The binder covers a surface made mostly of β-strands, where exposed isoleucine and leucine side chains lie between glutamines and short loops. This surface belongs to a ferrous iron transporter FeoA-like domain-containing protein from Clostridia, and the binder is a 119-residue nanobody.

Target sequence: MSHVFSLAKLKIGQIGEIVELKENGKTTIMSEKLGIAKGMSVIVLQQAVDWLVQIGSSQITLSKEMLNNIQVKEANI

Starting nanobody: QVQLQESGGGLVQAGGSLRLSCAASGSTSNIFFTGWYRQAPGKLRELVAAIGNTGLIYYADSVKGRFTISRDNAKNTVYLQMNSLKAEDTAVYYCNAVDIPNDRLKRYWGQGTQVTVSS

Here is the predicted structure of the unmutated complex.
């Protein structure tokens, strides 16, 4: 079984699959406004104070709090 | 479809330099991330350097100040300039590109090029 972990633990260049979005106002806005959903692929592009990630066709800046609200499993590819 | 071809590997003395090239062909216009990975025998593959479509650059701590990644968009080629090489840099170096067909990330690998740094 694939191990599920916070997006904040994904390494630069590593690809994950979103398995859960923890409910709060910020994740609801991301899902409704940006189309971020369970099953989408994600790759971390930069780990600065806020992280730059590619999710679907969008490059999105996420705070550490937002990263911890997104649960992923490592994608084999 | 994207095809990647690495070149520029070889045998070099410690303290020397090599320049790796990664030439991309096929449907390359949607590549948003290109990285150099390396894998030494018995080790996991590790990301060494990467360049994004906006020009954002990453280096692993072990190579900062010694390696430089760059891109020539006219040639669809990404380069890794490796200076002050150490024995610990000995590995197969792989070029990797990522695009996103149909909202799913797709990753492409080259065949790899051997870099051997002798003491």
């Amino acid at each position: 079984m694939s191990h599920v972990f916070s997006l904040a633990k994904l390494k630069i260049g590593q690809i994950g699959e979103i398995v859960e979005l923890k409910e709060n106002g910020k994740t609801t806005i991301m899902s409704e406004k940006l189309g971020i959903a369970k099953g989408m692929s994600v790759i971390v592009l930069q780990q600065a104070v806020d992280w730059l990630v590619q999710i679907g066709s969008s490059q999105i800046t996420l705070s550490k709090e937002m990263l911890n609200n997104i649960q992923v499993k490592e994608a084999n590819i | 479809q994207v095809q990647l071809q690495e070149s520029g590997g070889g045998l070099v003395q410690a303290g020397g330099s090599l320049r790796l090239s990664c030439a991309a062909s096929g449907s390359t216009s949607n590549i948003f991330f290109t990285g150099w990975y390396r894998q030494a025998p018995g080790k996991l593959r590790e990301l060494v350097a990467a360049i994004g479509n906006t020009g954002l650059i990453y280096y692993a701590d072990s190579v900062k100040g010694r390696f430089t990644i760059s891109r020539d968009n006219a040639k669809n080629t990404v380069y890794l300039q490796m200076n002050s090489l150490k024995a610990e840099d000995t590995a197969v170096y792989y070029c990797n590109a990522v695009d996103i067909p149909n909202d799913r990330l797709k990753r492409y690998w080259g065949q790899g090029t051997q870099v051997t740094v002798s003491s």

Residues are numbered sequentially along each chain, without an antibody scheme. All structures and binding outcomes are computed estimates, and none has been measured. Each mutant is made from, and compared with, the running best, initially the starting nanobody. Edits always concern the binder.

## F32I and I100V

F32 in CDR1 rests against target I43, L45 and Q54, while I100 in CDR3 touches target G56. With F32I and I100V, the modelled complex seems more tightly bound, and both edits are kept. I32 retains only Q54, V100 meets target Q54 and S57, and binder V98 gains target I15, although binder L56 leaves target Q46. Smaller side chains may let the loops settle better, but neither edit can be credited alone.

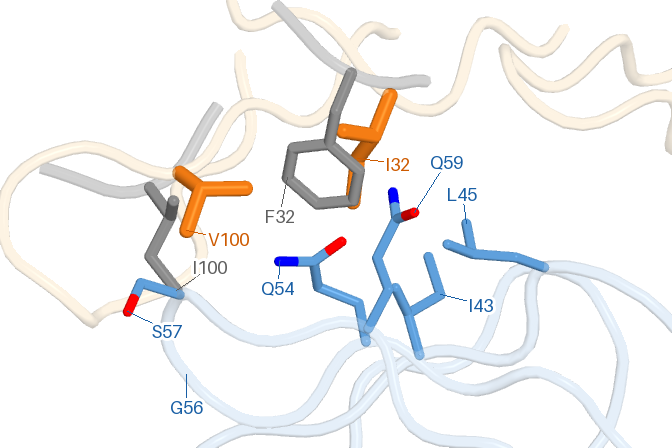
F32I and I100V near target I43, L45, Q54 and S57, with old side chains gray, new ones orange and target residues blue. Here and below, any dashes link polar atoms that lie close in one sampled model; a bond that most other predictions lack is treated as absent in the text.

## Y58H and K106R

Y58 in CDR2 lies against target I12, and K106 in CDR3 has no lasting partner. Introducing Y58H and K106R is predicted to strengthen binding, so this mutant becomes the running best. H58 still touches I12, and R106 remains unengaged. Binder L56 regains target Q46, while framework Y37 loses its hydrogen bond to the target G13 backbone. These shifts do not readily explain the gain.

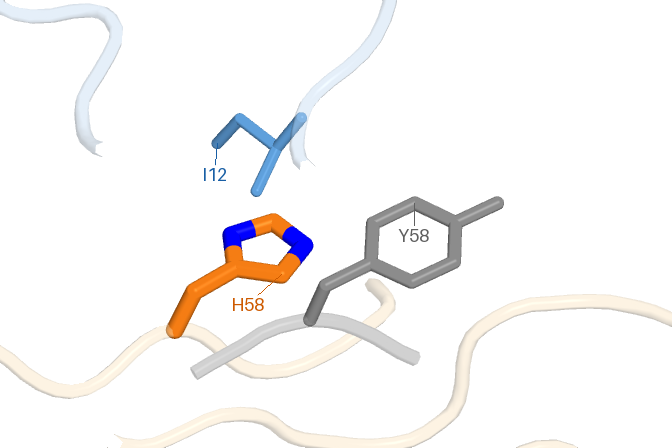
Y58H beside target I12.

## D103S and R107K

In CDR3, D103 hydrogen-bonds to target S57, while R107 bonds to the target G13 backbone and touches I15 and I77. D103S with R107K renders the binder far less sticky in the prediction, and both are dropped. S103 touches target G56 instead, K107 keeps all but I77, and binder V98 loses I15. Thinner contact across CDR3 may be costly in this background.

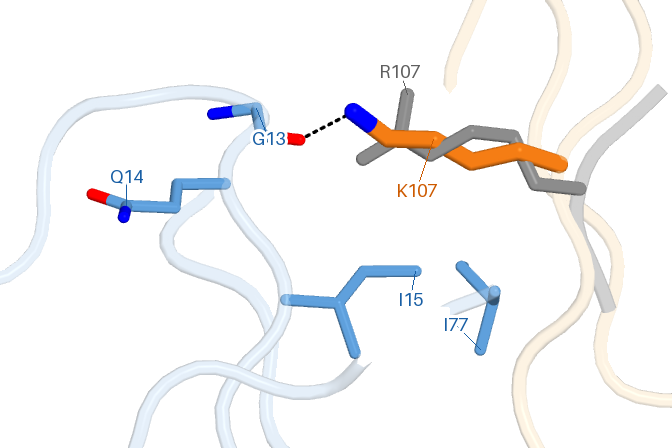
R107K with target G13, Q14, I15 and I77.

## F33Y and L56I

F33 in CDR1 covers target G13, I43 and L45, and L56 in CDR2 meets target Q46. The mutant carrying F33Y and L56I shows essentially no change in predicted affinity and is not retained. Both new residues keep the same partners, and binder D103 adds a hydrogen bond to the target S57 backbone. Tyrosine probably supplies the same flat packing surface as phenylalanine.

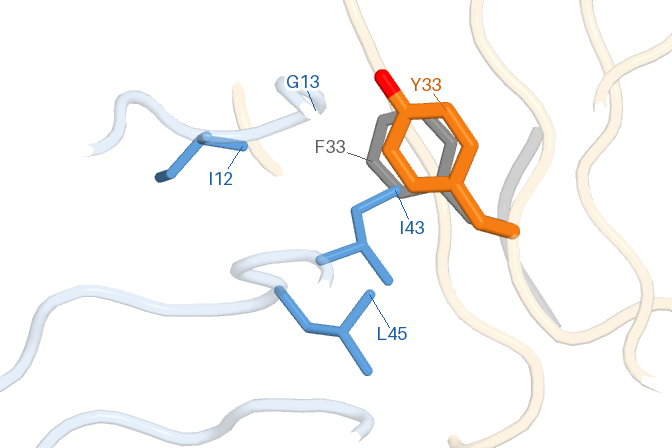
F33Y with target I12, G13, I43 and L45.

## L56Y and R107D

Binder L56 touches target Q46, and R107 engages target G13, I15 and I77. With L56Y and R107D, the modelled complex seems more loosely bound, so the running best stands. Y56 extends to target L45 and L52, whereas D107 keeps only I15. Aspartate cannot replace arginine as a hydrogen-bond donor, but the bulkier residue at 56 could equally be responsible.

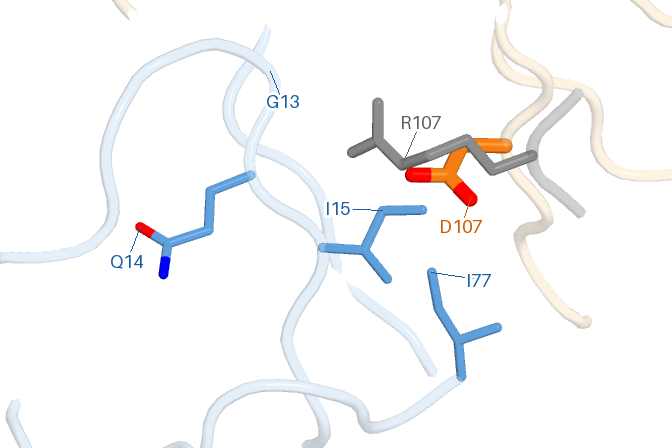
R107D near target G13, I15 and I77.

## D103Y and L105I

Binder D103 bonds to target S57, and L105, also in CDR3, sits among target I15, S41, V42 and I43. D103Y and L105I are predicted to weaken binding greatly and are discarded. Y103 touches S57 without the hydrogen bond, and I105 keeps leucine's partners. Binder F33, V98 and R107 lose target I43, I15 and I77 respectively, suggesting that the altered shapes disturb packing beyond the edited sites.

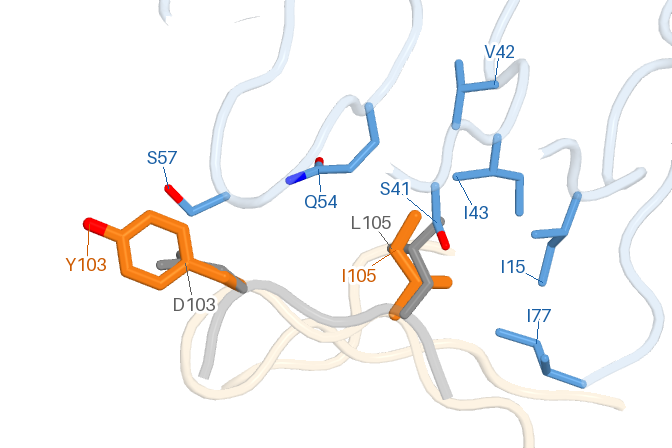
L105I and D103Y with target I15, S41, V42, I43 and S57.

## F33I, L56D, H58K and L105I

Binder F33 and L105 both pack around target I43, while L56 and H58 touch target Q46 and I12. Together, F33I, L56D, H58K and L105I render the modelled binder far less sticky, and none is kept. The mutant cannot be placed reliably on the target, so its contacts are unknown. Losing a ring while adding charges beside a hydrophobic patch is a plausible cause.

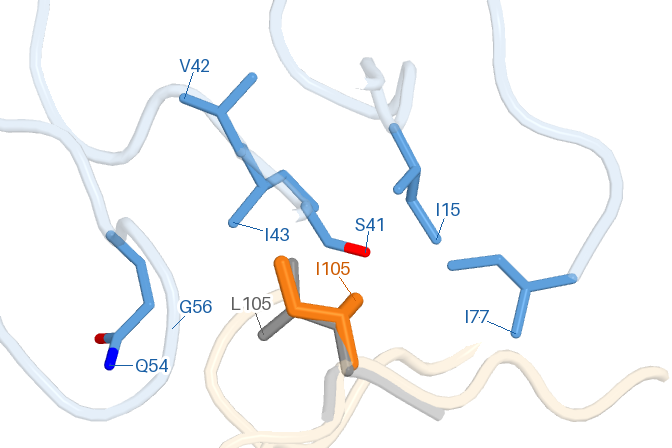
L105I with target I15, S41, V42 and I43.

## L56I and I57T

In CDR2, L56 contacts target Q46, while I57 makes no persistent contact. The L56I and I57T mutant shows a gain in predicted affinity and becomes the running best. Its contacts are unchanged and offer no explanation. Since L56I is neutral alongside F33Y, the more polar threonine may contribute, although it is not tested alone.

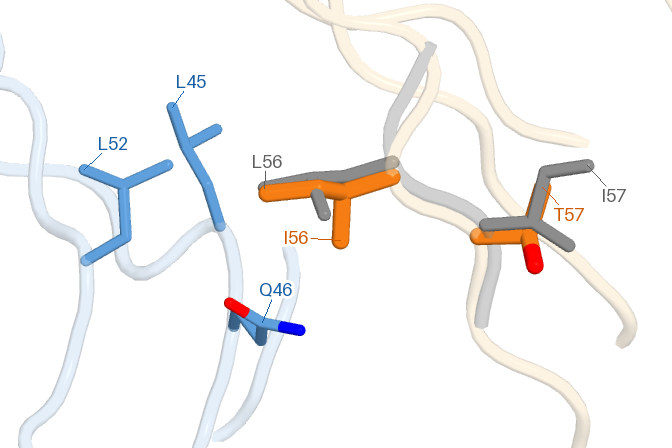
L56I and I57T near target L45, Q46 and L52.

## S29A, G52T, H58Y and P101I

Binder H58 touches target I12, whereas S29 in CDR1, G52 in CDR2 and P101 in CDR3 have no regular partners. With S29A, G52T, H58Y and P101I, the modelled complex seems more tightly bound, and all four are carried forward. The restored Y58 stays on I12, A29 and I101 remain unengaged, and T52 now reaches target L45. Threonine may fill space that glycine leaves empty, though changes in loop shape could also contribute.

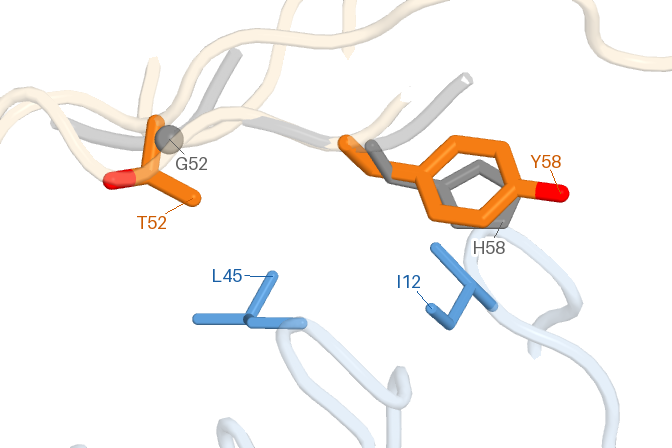
H58Y and G52T with target I12 and L45.

## V98Q and V100S

In CDR3, V98 lies against target I15 and I43, and V100 against target S57. V98Q and V100S are predicted to weaken binding sharply and are rejected. Q98 loses I43 and bonds to the target G13 backbone, which binder R107 releases, while S100 bonds to the target G56 backbone. The new hydrogen bonds probably fail to repay the lost nonpolar packing and the cost of removing water from polar groups.

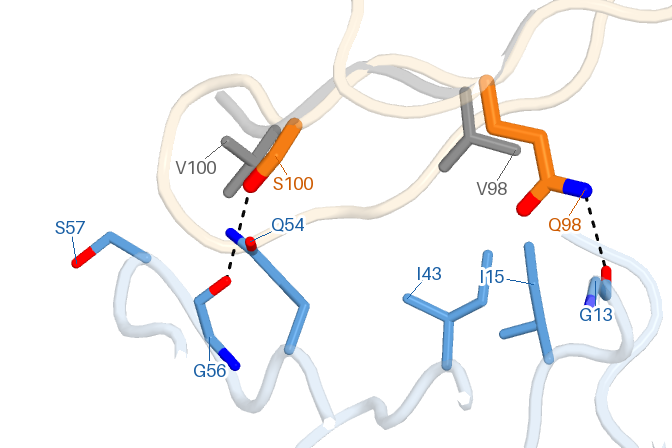
V98Q and V100S with target G13, I15, I43, G56 and S57.

## T54A and D103E

T54 in CDR2 grazes target Q59, and D103 bonds to both the backbone and side chain of target S57. T54A with D103E renders the modelled binder no more or less sticky, leaving the running best in place. A54 has no partner, but E103 preserves both bonds, suggesting that this loop can accommodate a longer carboxylate.

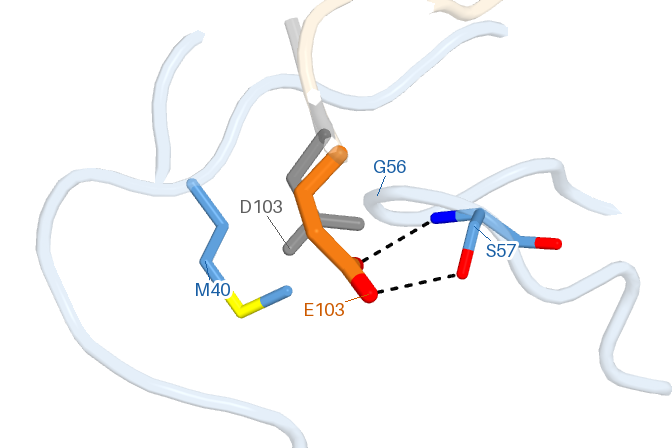
D103E near target M40, G56 and S57.

## Y58G and R106F

Binder Y58 rests on target I12, and R106 has no stable contact. The Y58G and R106F mutant shows no appreciable change in computed affinity and is set aside. Neither new residue engages the target, but binder F33 picks up I12. The ring at 58 therefore appears dispensable here, unless other changes compensate.

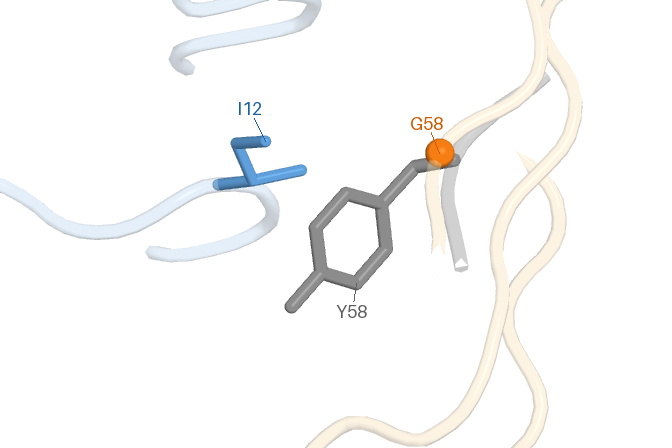
Y58G beside target I12.

## D103E and L105Y

Binder D103 holds target S57, while L105 contacts target I15 and S41 through I43. With D103E and L105Y, the modelled complex seems about as tightly bound, and neither edit is adopted. Y105 keeps those partners and adds hydrogen bonds to the backbone of target S41, Q54 and G56. E103 touches G56 and bonds to S57 through its own backbone, while binder V100 loses S57. The gains and losses may cancel.

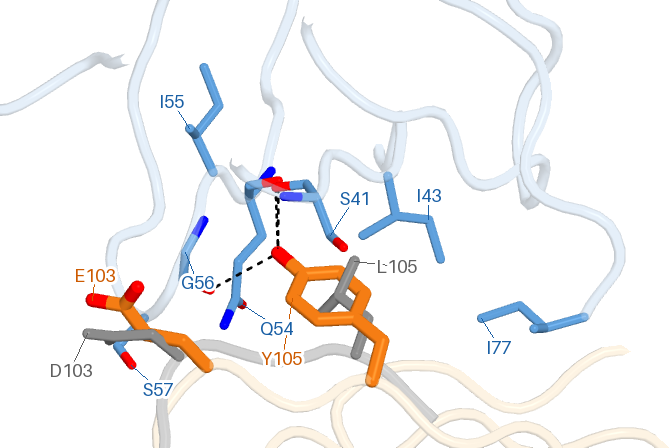
L105Y and D103E with target S41, I43, Q54, G56 and S57.

## N53G and Y58H

In CDR2, N53 hydrogen-bonds to target Q59, and Y58 meets target I12. N53G and Y58H are predicted to leave binding much as it is, and the running best stays. H58 maintains its contact, but G53 loses Q59. That bond may be worth little, since water can satisfy both amides.

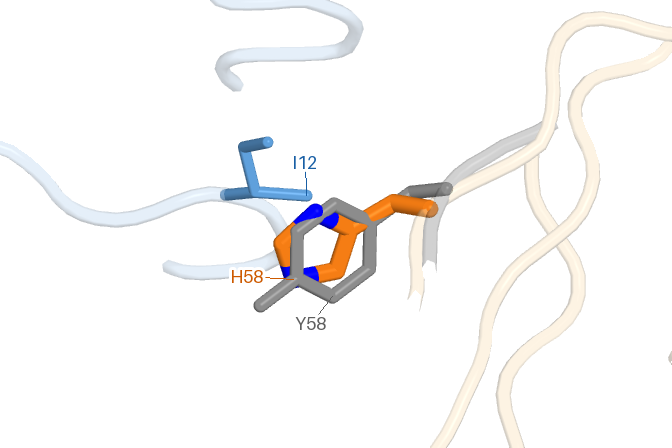
Y58H next to target I12.

## I56L and Y58I

Binder I56 and Y58 touch target Q46 and I12 respectively. The I56L and Y58I mutant shows a loss in predicted affinity and is dropped. L56 keeps Q46, I58 moves from I12 to target L45, and binder Y37 regains its bond to target G13. Because glycine is tolerated at 58, ring loss alone is an unlikely cause. The branched replacement or the reversal at 56 may fit less well.

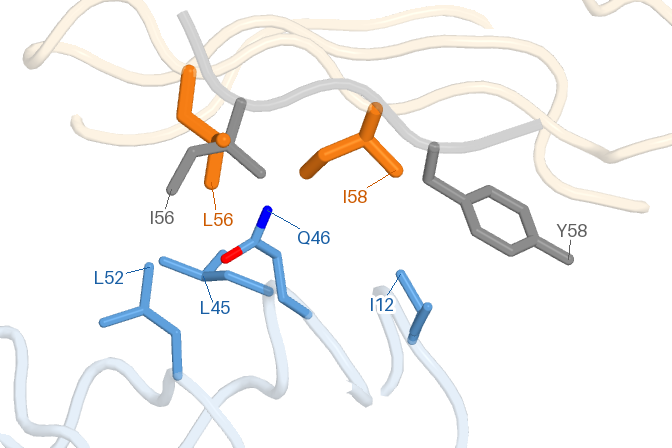
I56L and Y58I with target I12, L45, Q46 and L52.

## D103S and R107S

Binder D103 bonds to target S57, and R107 to target G13 while touching I15. D103S with R107S renders the binder about equally sticky in the prediction, and the pair is not kept. Both positions lose their hydrogen bonds, with S103 touching target G56 and S107 only brushing I15. These bonds thus seem optional here, and the earlier large loss with D103S may reflect its lysine partner or the different background.

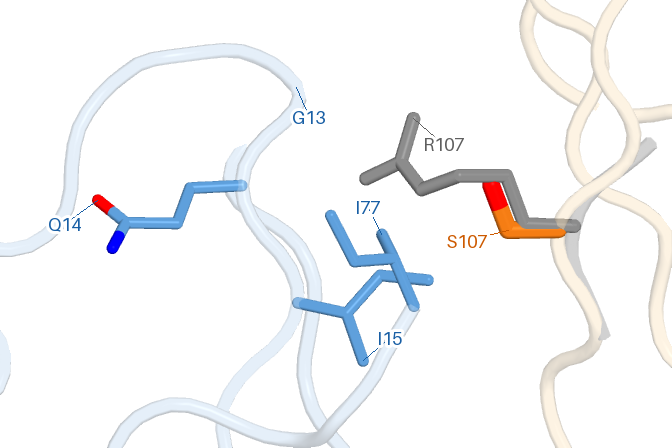
R107S near target G13, Q14, I15 and I77.

## T34S, N53D, I101V and R107E

T34 in CDR1 and I101 in CDR3 lack regular partners, while N53 bonds to target Q59 and R107 to target G13. With T34S, N53D, I101V and R107E, the modelled complex seems just as tightly bound, so the running best is unchanged. S34 and V101 remain unengaged, D53 keeps Q59, and E107 touches only target I15. A positive charge at 107 appears unnecessary in this setting.

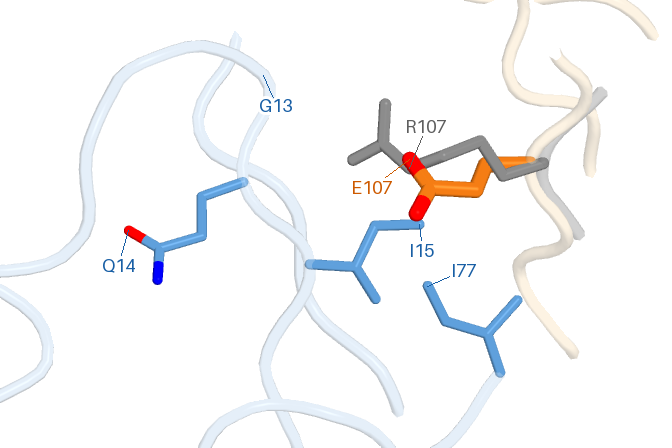
R107E with target G13, Q14, I15 and I77.

## F33I and N53F

Binder F33 spans target G13, I43 and L45, and N53 bonds to target Q59. F33I and N53F are predicted to weaken binding greatly, and neither is retained. I33 scarcely reaches I43, and F53 leans on Q59 without a hydrogen bond, although binder Y37 recovers its bond to G13. Since N53G also removes the Q59 bond with little effect, loss of the ring at 33 is the likelier cause, though bulk at 53 may contribute.

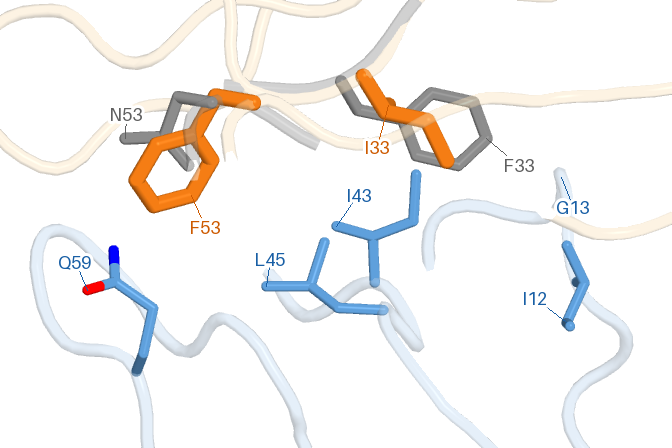
F33I and N53F with target G13, I43, L45 and Q59.

## The resulting design and the target's preferences

The best design overall is the mutant that introduces S29A, G52T, H58Y and P101I. It also carries F32I, L56I, I57T, I100V and K106R, with position 58 back at its original tyrosine. Its interface is modelled with confidence, and it is predicted to bind far better than the starting nanobody.

Final sequence: QVQLQESGGGLVQAGGSLRLSCAASGSTANIIFTGWYRQAPGKLRELVAAITNTGITYYADSVKGRFTISRDNAKNTVYLQMNSLKAEDTAVYYCNAVDVINDRLRRYWGQGTQVTVSS

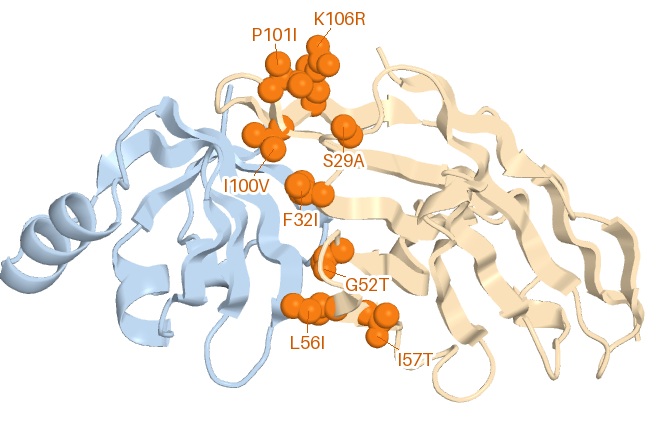
The whole final complex, with the target pale blue, the binder pale orange and side chains that differ from the start as orange spheres.

The predictions favor a binder that covers the target's hydrophobic patch at I15, I43 and L45. Although edits tested together leave individual roles uncertain, the interface seems to rest on an aromatic ring at binder position 33, valine at 98, and leucine or tyrosine at 105. Around these, the favored design has compact branched side chains: binder I32, T52, I56 and V100 against target Q54, L45, Q46 and S57 respectively.

The hydrogen bonds from binder positions 53, 103 and 107 appear more negotiable in the final background, and position 58 accepts tyrosine, histidine or glycine. The edits to avoid are those seen only in mutants predicted to bind more weakly, chiefly isoleucine at 33 or 105 and polar replacements for the valines at 98 and 100. On this surface, the predictions favor preserving close nonpolar packing over adding hydrogen bonds.